Designing a minibinder against cytochrome c-552

Our target was cytochrome c-552 from Deinococcaceae: MNYLLLLLAAATSFASAQNGKTLYNANCAACHQATGRGIPGAFPPQAGHFSDLLTAGGRAYTVRVALFGLAGPIQVKGKTYNGAMPGFSQLSDAELAAILNYVATSWGNTLPATEKPYSPAEVGAARGTALTPAQVSSQRPESAK

We started from this minibinder: QEGSDDEPLTPEEAARQIAKAEKKGDPVMANFFERLYKAYLEVEDPEQKKLMQKQARKQHRRL

Predicted structure:
């Protein structure tokens, strides 16, 4: 494998990361803020929390939240949030994957060593089983509460 | 329908957004609009307020 292929792979990864930030700001930051800290009592933080969901085995859950939203009580860093989040199924598979990868690697979050970056294919697969926001909330990992 | 994304949300516009969600039988979105507007009243940062205005209007158009 030559340096040209490595440079193309690096450029693609960098462009995907920048696209994810732009998409996050356009779709999510109104509630979760550009810093991922949310608004206490109203909108839960992603900062320092998203990695915990992944460590708890909640990868599929995070894809479902992005697609279908969630509703009902959840615990985030010791606080209860009992409201609703809209789904974003109108965004493409690639767009949602980019947003999720941005969140998973920002504000103190890291992908666990056992996890690959989110892919458009895994988002597309999750679309095949439509869930209500309440059904998504019920699938939140117990250990991430 | 109300002004551009740069226009402040008014209580009247928020009420229309909630009512449309209720008419559509979408309590998830009705709750979302209510919580968003309550938070909007407390936010002081004008750039954050603009993001909230834009998101509320985007979601309302999707209904």
């Amino acid at each position: 494998m030559n340096y040209l292929l490595l440079l193309l792979a690096a450029a693609t990864s960098f462009a995907s990361a920048q696209n994810g930030k732009t998409l996050y700001n356009a779709n999510c930051a109104a509630c979760h803020q550009a810093t991922g800290r949310g608004i206490p009592g109203a909108f839960p933080p992603q900062a320092g929390h998203f990695s915990d969901l992944l460590t708890a085995g909640g990868r599929a859950y995070t894809v479902r939240v992005a697609l279908f939203g969630l509703a009902g009580p959840i615990q985030v860093k010791g606080k209860t949030y009992n409201g609703a989040m809209p789904g974003f199924s109108q965004l493409s598979d690639a767009e949602l994957a980019a947003i999720l990868n941005y969140v998973a690697t920002s504000w103190g979050n890291t992908l666990p060593a056992t996890e690959k970056p989110y892919s458009p294919a895994e988002v597309g697969a999750a679309r095949g089983t439509a869930l209500t926001p309440a059904q998504v909330s019920s699938q939140r990992p117990e250990s991430a509460k | 329908q109300e002004g551009s994304d740069d226009e402040p949300l008014t209580p009247e516009e928020a009420a229309r957004q909630i009512a449309k969600a209720e008419k559509k039988g979408d309590p998830v979105m009705a709750n979302f609009f209510e919580r968003l507007y309550k938070a909007y009243l407390e936010v002081e940062d004008p750039e954050q307020k603009k993001l909230m205005q834009k998101q509320a209007r985007k979601q309302h158009r999707r209904l």

Every structure and binding effect described here was predicted by computer, and none was measured.

1. The first variant made two edits, N31T and L51M. Binder Asn31, in helix 2, lay against target Ala84 and hydrogen-bonded to its backbone, while binder Leu51, in helix 3, touched target Ala30. With both introduced, the predicted verdict for binding was a large improvement, and this became the current lead. Thr31 kept the packing without the hydrogen bond, and Met51 reached target Ala29 as well as Ala30. Binder Val28 gained target Ala71, binder Phe32 gained target Ala84, and binder Arg35 traded its backbone bonds to target Ala42 and Ala84 for one to Asn82. Broader nonpolar packing may explain the gain, though we cannot credit either edit alone.

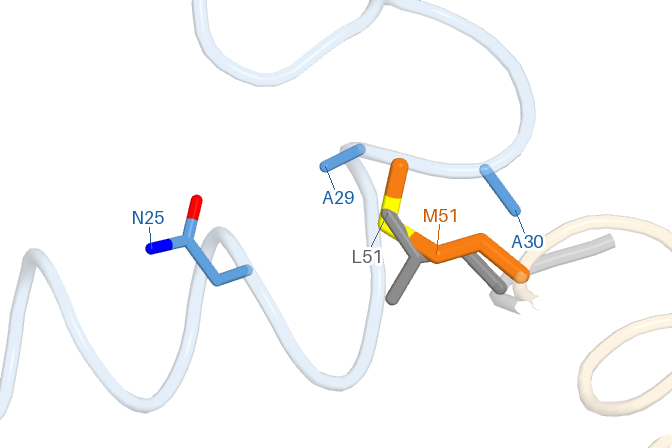
The L51M edit beside target Asn25, Ala29 and Ala30, with the old side chain gray, the new one orange and the target's residues blue. Each close-up shows one of several predicted models, with close polar atoms joined by dashes; the discussion ignores those that don't recur across predictions.

2. Next came F32Y and R62L. In the current lead, Phe32 rested on target Cys31, Ala84 and Pro86, and binder Arg62 hydrogen-bonded to target Gln90 and the backbone of Gly87. Together, these changes decreased the binder's predicted affinity, and they were dropped. Tyr32 lost target Cys31, and Leu62 touched target Gln90 without either bond. The added hydroxyl may have suited that nonpolar patch poorly, or the lost bonds may have mattered.

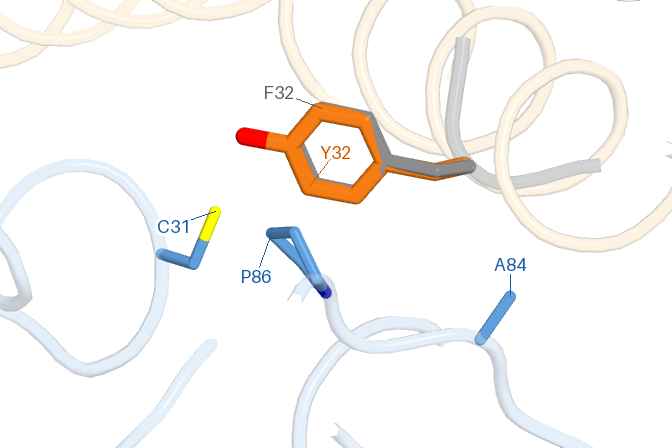
The F32Y edit with target Cys31, Ala84 and Pro86.

3. This variant paired Q48S with R62T, at opposite ends of helix 3. Binder Gln48 hydrogen-bonded to the backbone of target Ala29 and Ala30 and leaned on Gln33, while binder Arg62 held target Gly87 and Gln90. With these edits, the modelled binder appeared to bind far less tightly, so the lead stood. Ser48 bonded to target Gln33 instead, and Thr62 made no lasting contact. Binder Met52 also lost target Ile39, and binder Gln55 its bond to target Asn27. The new side chains were probably too short to reach the old partners.

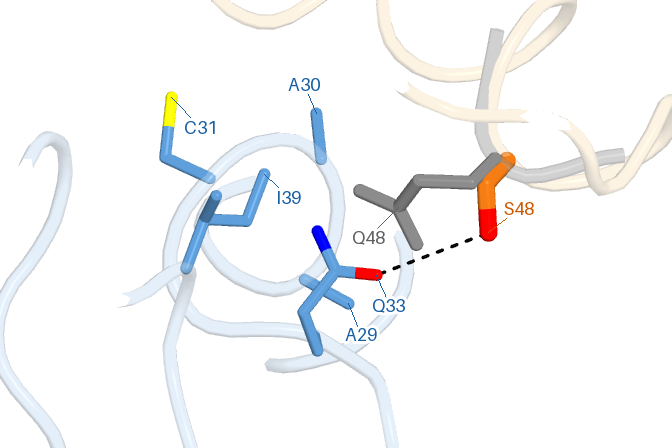
The Q48S edit with target Ala29, Ala30, Gln33 and Ile39.

4. Then came R35I and M51A. Binder Arg35 bonded to the backbone of target Asn82, and binder Met51 covered target Ala29 and Ala30. The computed verdict was essentially no change, and neither edit was kept. Ile35 settled against target Ala42 and Phe43, while Ala51 retained only target Ala30. Binder Gln48 swapped its bond to target Ala29 for one to Gln33. A gain at one site could have offset a loss at the other.

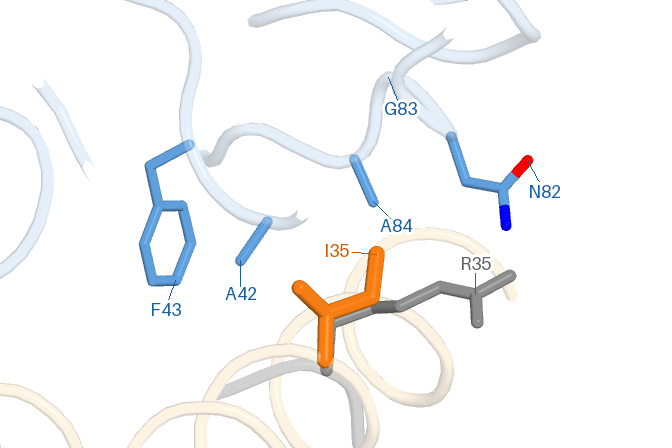
The R35I edit with target Ala42, Phe43 and Asn82.

5. R35S and Q48F replaced two binder residues that bonded to the target's backbone, Arg35 at Asn82 and Gln48 at Ala29 and Ala30. The changes greatly decreased predicted affinity and were discarded. Ser35 only grazed target Phe43 and Gly83, and Phe48 lay against target Ala30, Gln33 and Ile39. Binder Val28, Leu36 and Met52 each lost some packing. A phenyl ring cannot supply glutamine's hydrogen bonds, which plausibly contributed.

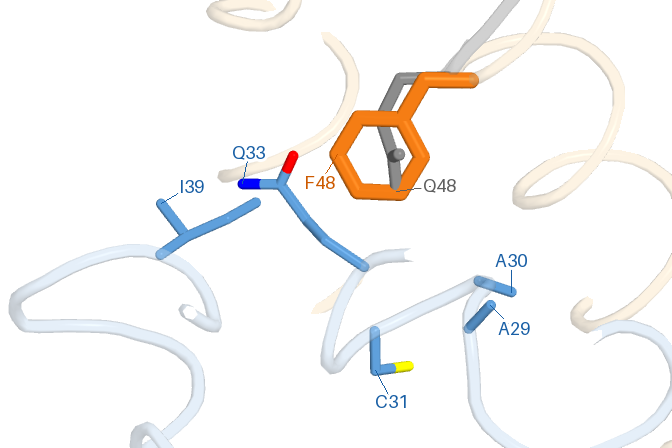
The Q48F edit with target Ala29, Ala30, Gln33 and Ile39.

6. Further along helix 3 came K58T and Q59I. Binder Lys58 hydrogen-bonded to target Asn27, and binder Gln59 rested on target Pro86. With this pair, the binder was predicted to bind much less tightly, and the lead was unchanged. Thr58 had no stable partner, and Ile59 merely brushed the proline. Both branch close to the backbone, so they may have cost reach as well as helix stability.

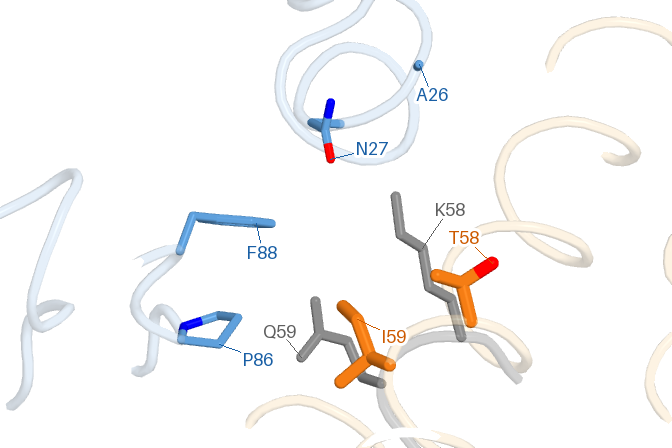
The Q59I and K58T edits with target Ala26, Asn27, Pro86 and Phe88.

7. V28F arrived with E44D. Binder Val28 sat against target Ala71, Ala84 and Pro133, whereas Glu44, in a binder loop, made no persistent contact. Once they were introduced, the verdict for predicted binding was about the same, and the lead stayed. Phe28 added target Met85 and Pro86, Asp44 remained unengaged, and binder Phe32 lost target Cys31. The site seemed to have room for a larger side chain, though perhaps at a neighbour's expense.

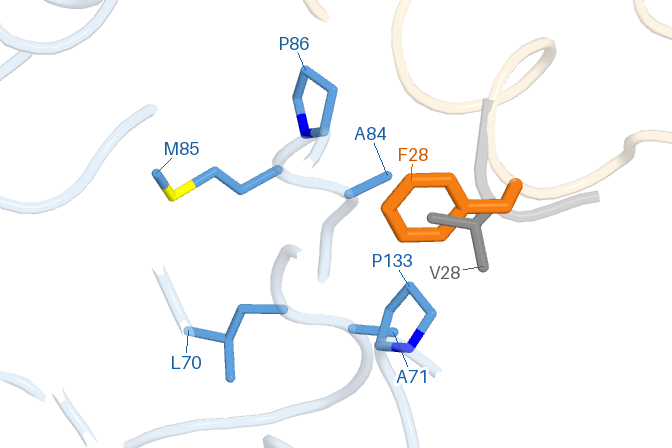
The V28F edit with target Ala71, Ala84, Met85, Pro86 and Pro133.

8. Here we had a single edit, Q55V. Binder Gln55 hydrogen-bonded to the backbone of target Asn27 and touched Ala30. This change sharply decreased the binder's computed affinity and was not kept. Val55 still touched the alanine, but the bond was gone. With nothing else edited, we can infer that the glutamine's bond was important, although valine's poor fit in helices may have added to the loss.

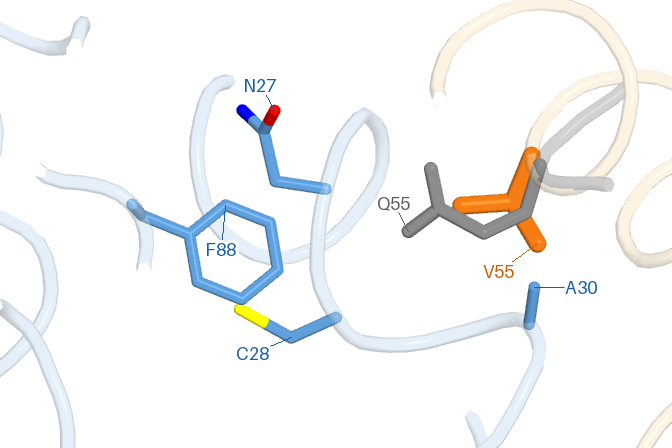
The Q55V edit with target Asn27, Cys28, Ala30 and Phe88.

9. M29V also came alone, at a helix 2 position that lay against target Pro86. With it, the modelled binder appeared to bind less tightly, so methionine stayed. Val29 scarcely reached the proline, and binder Phe32 lost target Ala84, although binder Arg35 gained packing on target Asn82. Methionine's length probably helped bridge the gap to the proline ring.

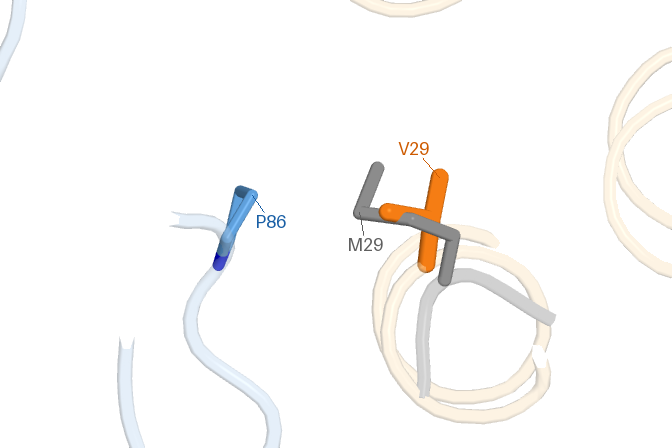
The M29V edit with target Pro86.

10. V28L and F32G changed neighbouring turns of helix 2. Binder Val28 touched target Ala71, Ala84 and Pro133, and binder Phe32 touched target Cys31, Ala84 and Pro86. The predicted verdict was severe impairment, and the lead held. The binder could not be placed reliably on the target, so we had no new contacts to read. Glycine removes the whole ring and tends to loosen helices, making it the likelier cause, but it was not tested alone.

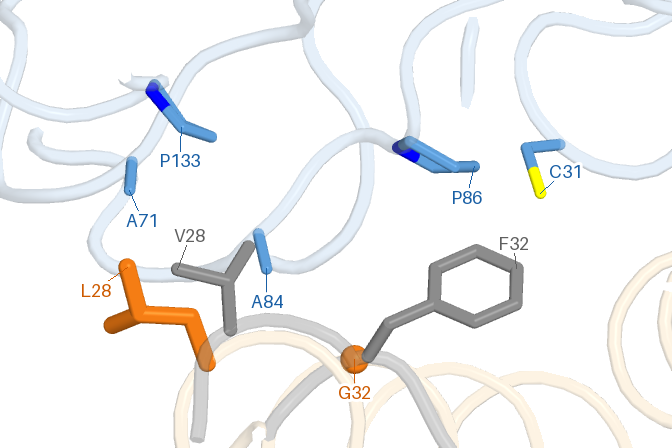
The V28L and F32G edits with target Cys31, Ala71, Ala84, Pro86 and Pro133.

11. This variant combined V28M and R62H. Binder Val28 occupied the target's Ala71, Ala84 and Pro133 patch, and binder Arg62 bonded to target Gly87 and Gln90. The changes did not appreciably alter predicted affinity, and the lead remained. Met28 extended to target Met85 and Pro86, while His62 only skimmed target Gln90. Binder Phe32 gained target Phe43, and binder Lys58 bonded to the backbone of target Ala26. These gains may have balanced the lost arginine bonds.

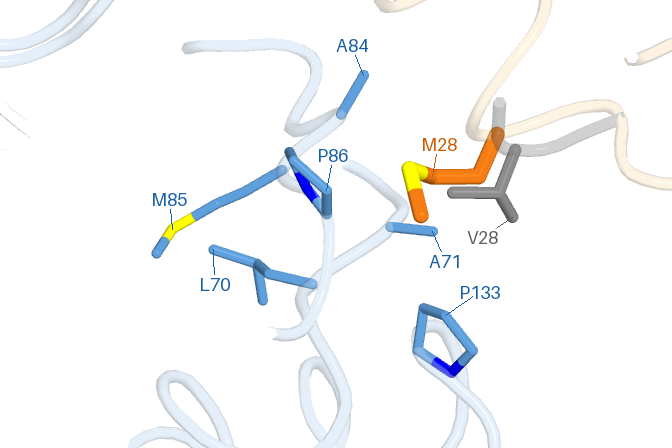
The V28M edit with target Ala71, Ala84, Met85, Pro86 and Pro133.

12. R35D reversed the charge of the binder residue that bonded to target Asn82. With it, the binder was expected to bind about as tightly, and it was not adopted. Asp35 lay against target Phe43, and binder Val28 lost target Ala84. This suggested that neither arginine's positive charge nor its hydrogen bond was essential.

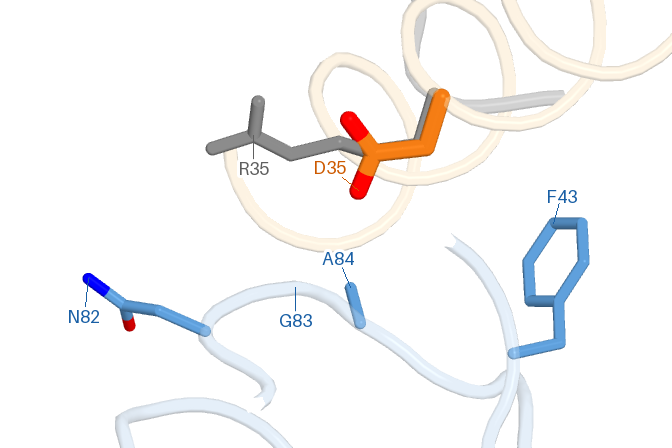
The R35D edit with target Phe43, Asn82, Gly83 and Ala84.

13. K58R and R62P fell near the binder's C-terminus, where Lys58 bonded to target Asn27, and Arg62 to target Gly87 and Gln90. The changes greatly decreased computed affinity and were set aside. No trustworthy bound arrangement emerged. Proline lacks the backbone amide hydrogen used within helices and may have disturbed the end of helix 3, though the bulkier Arg58 could share the blame.

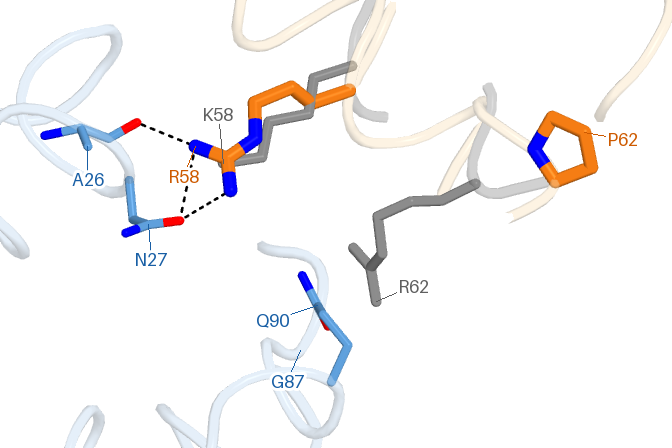
The K58R and R62P edits with target Ala26, Asn27, Gly87 and Gln90.

14. Next were M29R and Q48A. Binder Met29 touched target Pro86, and binder Gln48 bonded to the backbone of target Ala29 and Ala30. With these edits, the modelled binder appeared to bind far less tightly, leaving the lead in place. Its position on the target was too uncertain to interpret. Chemically, alanine could not make the side-chain bonds, and arginine brought charge to a nonpolar contact, so either might have hurt.

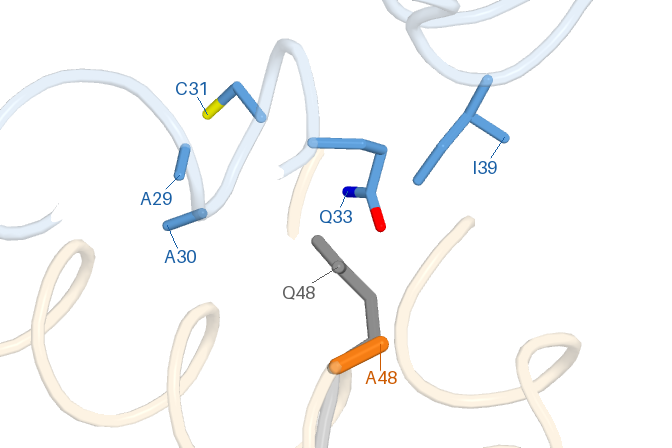
The Q48A edit with target Ala29, Ala30 and Gln33.

15. L36E came with Q59M. Binder Leu36 leaned on target Phe43, and binder Gln59 on target Pro86. The verdict for predicted binding was a large impairment, and both were dropped. Glu36 and Met59 kept those same partners, while binder Val28 lost target Ala71 and binder Phe32 lost target Ala84. These shifts hardly explain so large a fall, but placing a carboxylate against an aromatic ring may have been costly.

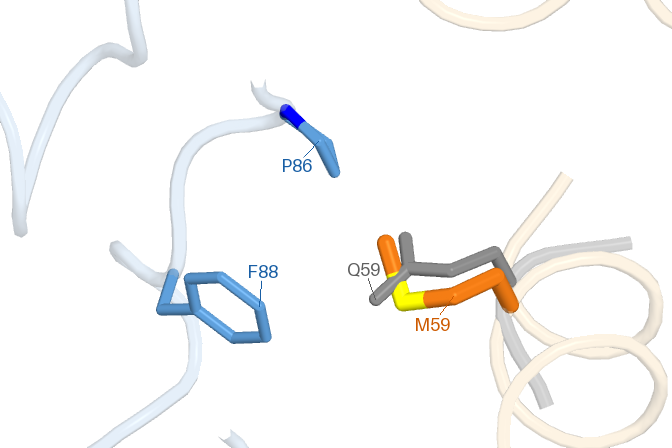
The Q59M edit with target Pro86 and Phe88.

16. Q48M and M51Y both faced target Ala29 and Ala30, which binder Gln48 held by hydrogen bonds and binder Met51 by packing. The changes decreased expected affinity steeply, and the lead stood. The complex could not be modelled with confidence. Methionine has roughly glutamine's reach but lacks its amide, and tyrosine may have crowded the site; we cannot separate those possibilities.

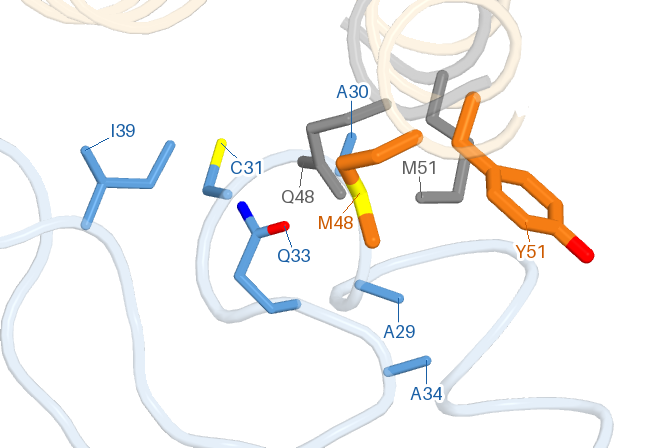
The Q48M and M51Y edits with target Ala29, Ala30, Gln33 and Ile39.

17. This variant carried R35K and Q59D. Binder Arg35 bonded to target Asn82, and binder Gln59 touched target Pro86. With the pair, the binder was predicted to bind less tightly, and neither was retained. Lys35 bonded to the backbone of target Ala42 and Asn82 and touched Phe43, but Asp59 lost the proline. Binder Phe32 exchanged target Ala84 for Phe43, binder Val28 lost target Ala71, and binder Gln48 lost its bond to target Ala29. Those losses apparently outweighed lysine's extra contacts.

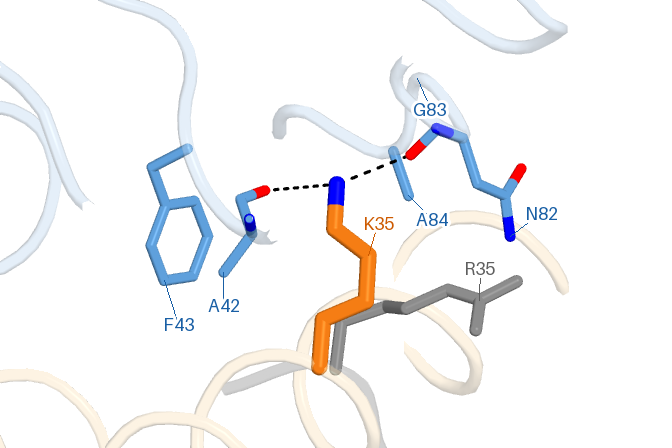
The R35K edit with target Ala42, Phe43 and Asn82.

18. V28M returned, now with Q53R. Binder Val28 touched target Ala71, Ala84 and Pro133, while binder Gln53, in helix 3, had no regular partner on the target. The changes increased predicted affinity, and this became the current lead. Met28 again added target Met85 and Pro86, and binder Phe32 again gained target Phe43. Arg53 stayed out of steady contact. The wider packing may have paid off with binder Arg62 intact, though an indirect effect of Arg53 cannot be excluded.

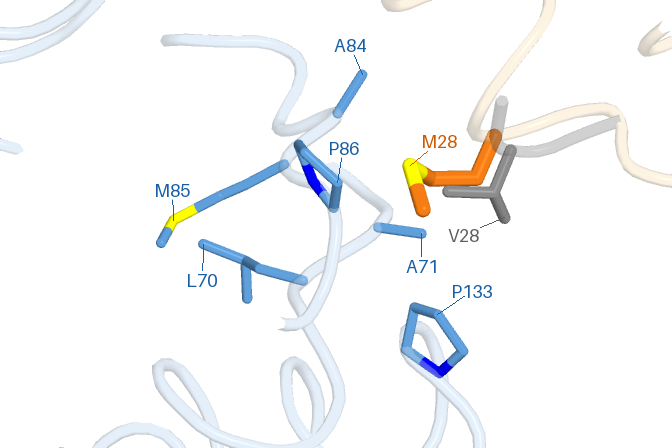
The V28M edit with target Leu70, Ala71, Ala84, Met85, Pro86 and Pro133.

19. R35L was made alone on that lead, where binder Arg35 touched target Ala42 and Phe43 and bonded to the backbone of Asn82. The computed verdict was improvement, and the variant became the current lead. Leu35 touched only target Phe43, so added contacts cannot explain the gain. A helix-friendly, nonpolar side chain probably suited the ring better than a flexible, charged one.

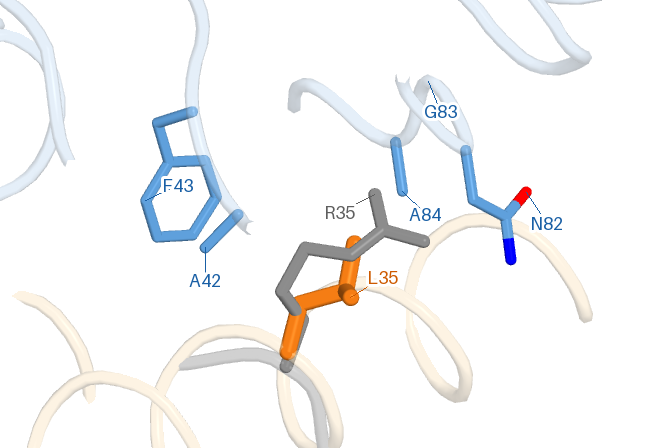
The R35L edit with target Ala42, Phe43 and Asn82.

That variant was the best overall, with predicted binding far better than at the start. It carried V28M, N31T, R35L, L51M and Q53R: QEGSDDEPLTPEEAARQIAKAEKKGDPMMATFFELLYKAYLEVEDPEQKKMMRKQARKQHRRL

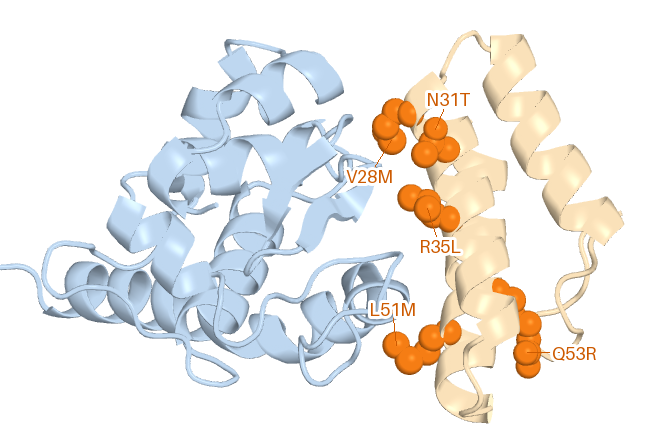
The whole final complex, with the target pale blue, the binder pale orange and the side chains that differ from the start as orange spheres.

So what did this target want? On binder helix 2, the predictions favored nonpolar packing. Met28 spanned target Ala71, Ala84, Met85, Pro86 and Pro133. Binder Met29 reached target Pro86, binder Thr31 met target Ala84, and binder Phe32 lay among target Cys31, Phe43, Ala84 and Pro86. Binder Leu35 and Leu36 covered target Phe43. Position 35 tolerated even a charge reversal, but leucine there was the only gain traced to a single edit.

On binder helix 3, the predictions favored glutamines at 48 and 55, whose amides reached the target's backbone at Ala29, Ala30 and Asn27. Beside them, binder Met51 covered the two alanines and binder Met52 met target Ile39. Long polar residues at binder positions 58, 59 and 62 also seemed worth keeping, though they were changed only in pairs, and Lys58 made no steady contact in the final model.

The predictions argued most directly against valine at binder positions 29 and 55, and every variant that replaced binder Gln48 fared far worse. More tentatively, they disfavored glycine or tyrosine at 32, a negative charge at 36 or 59, and proline at 62.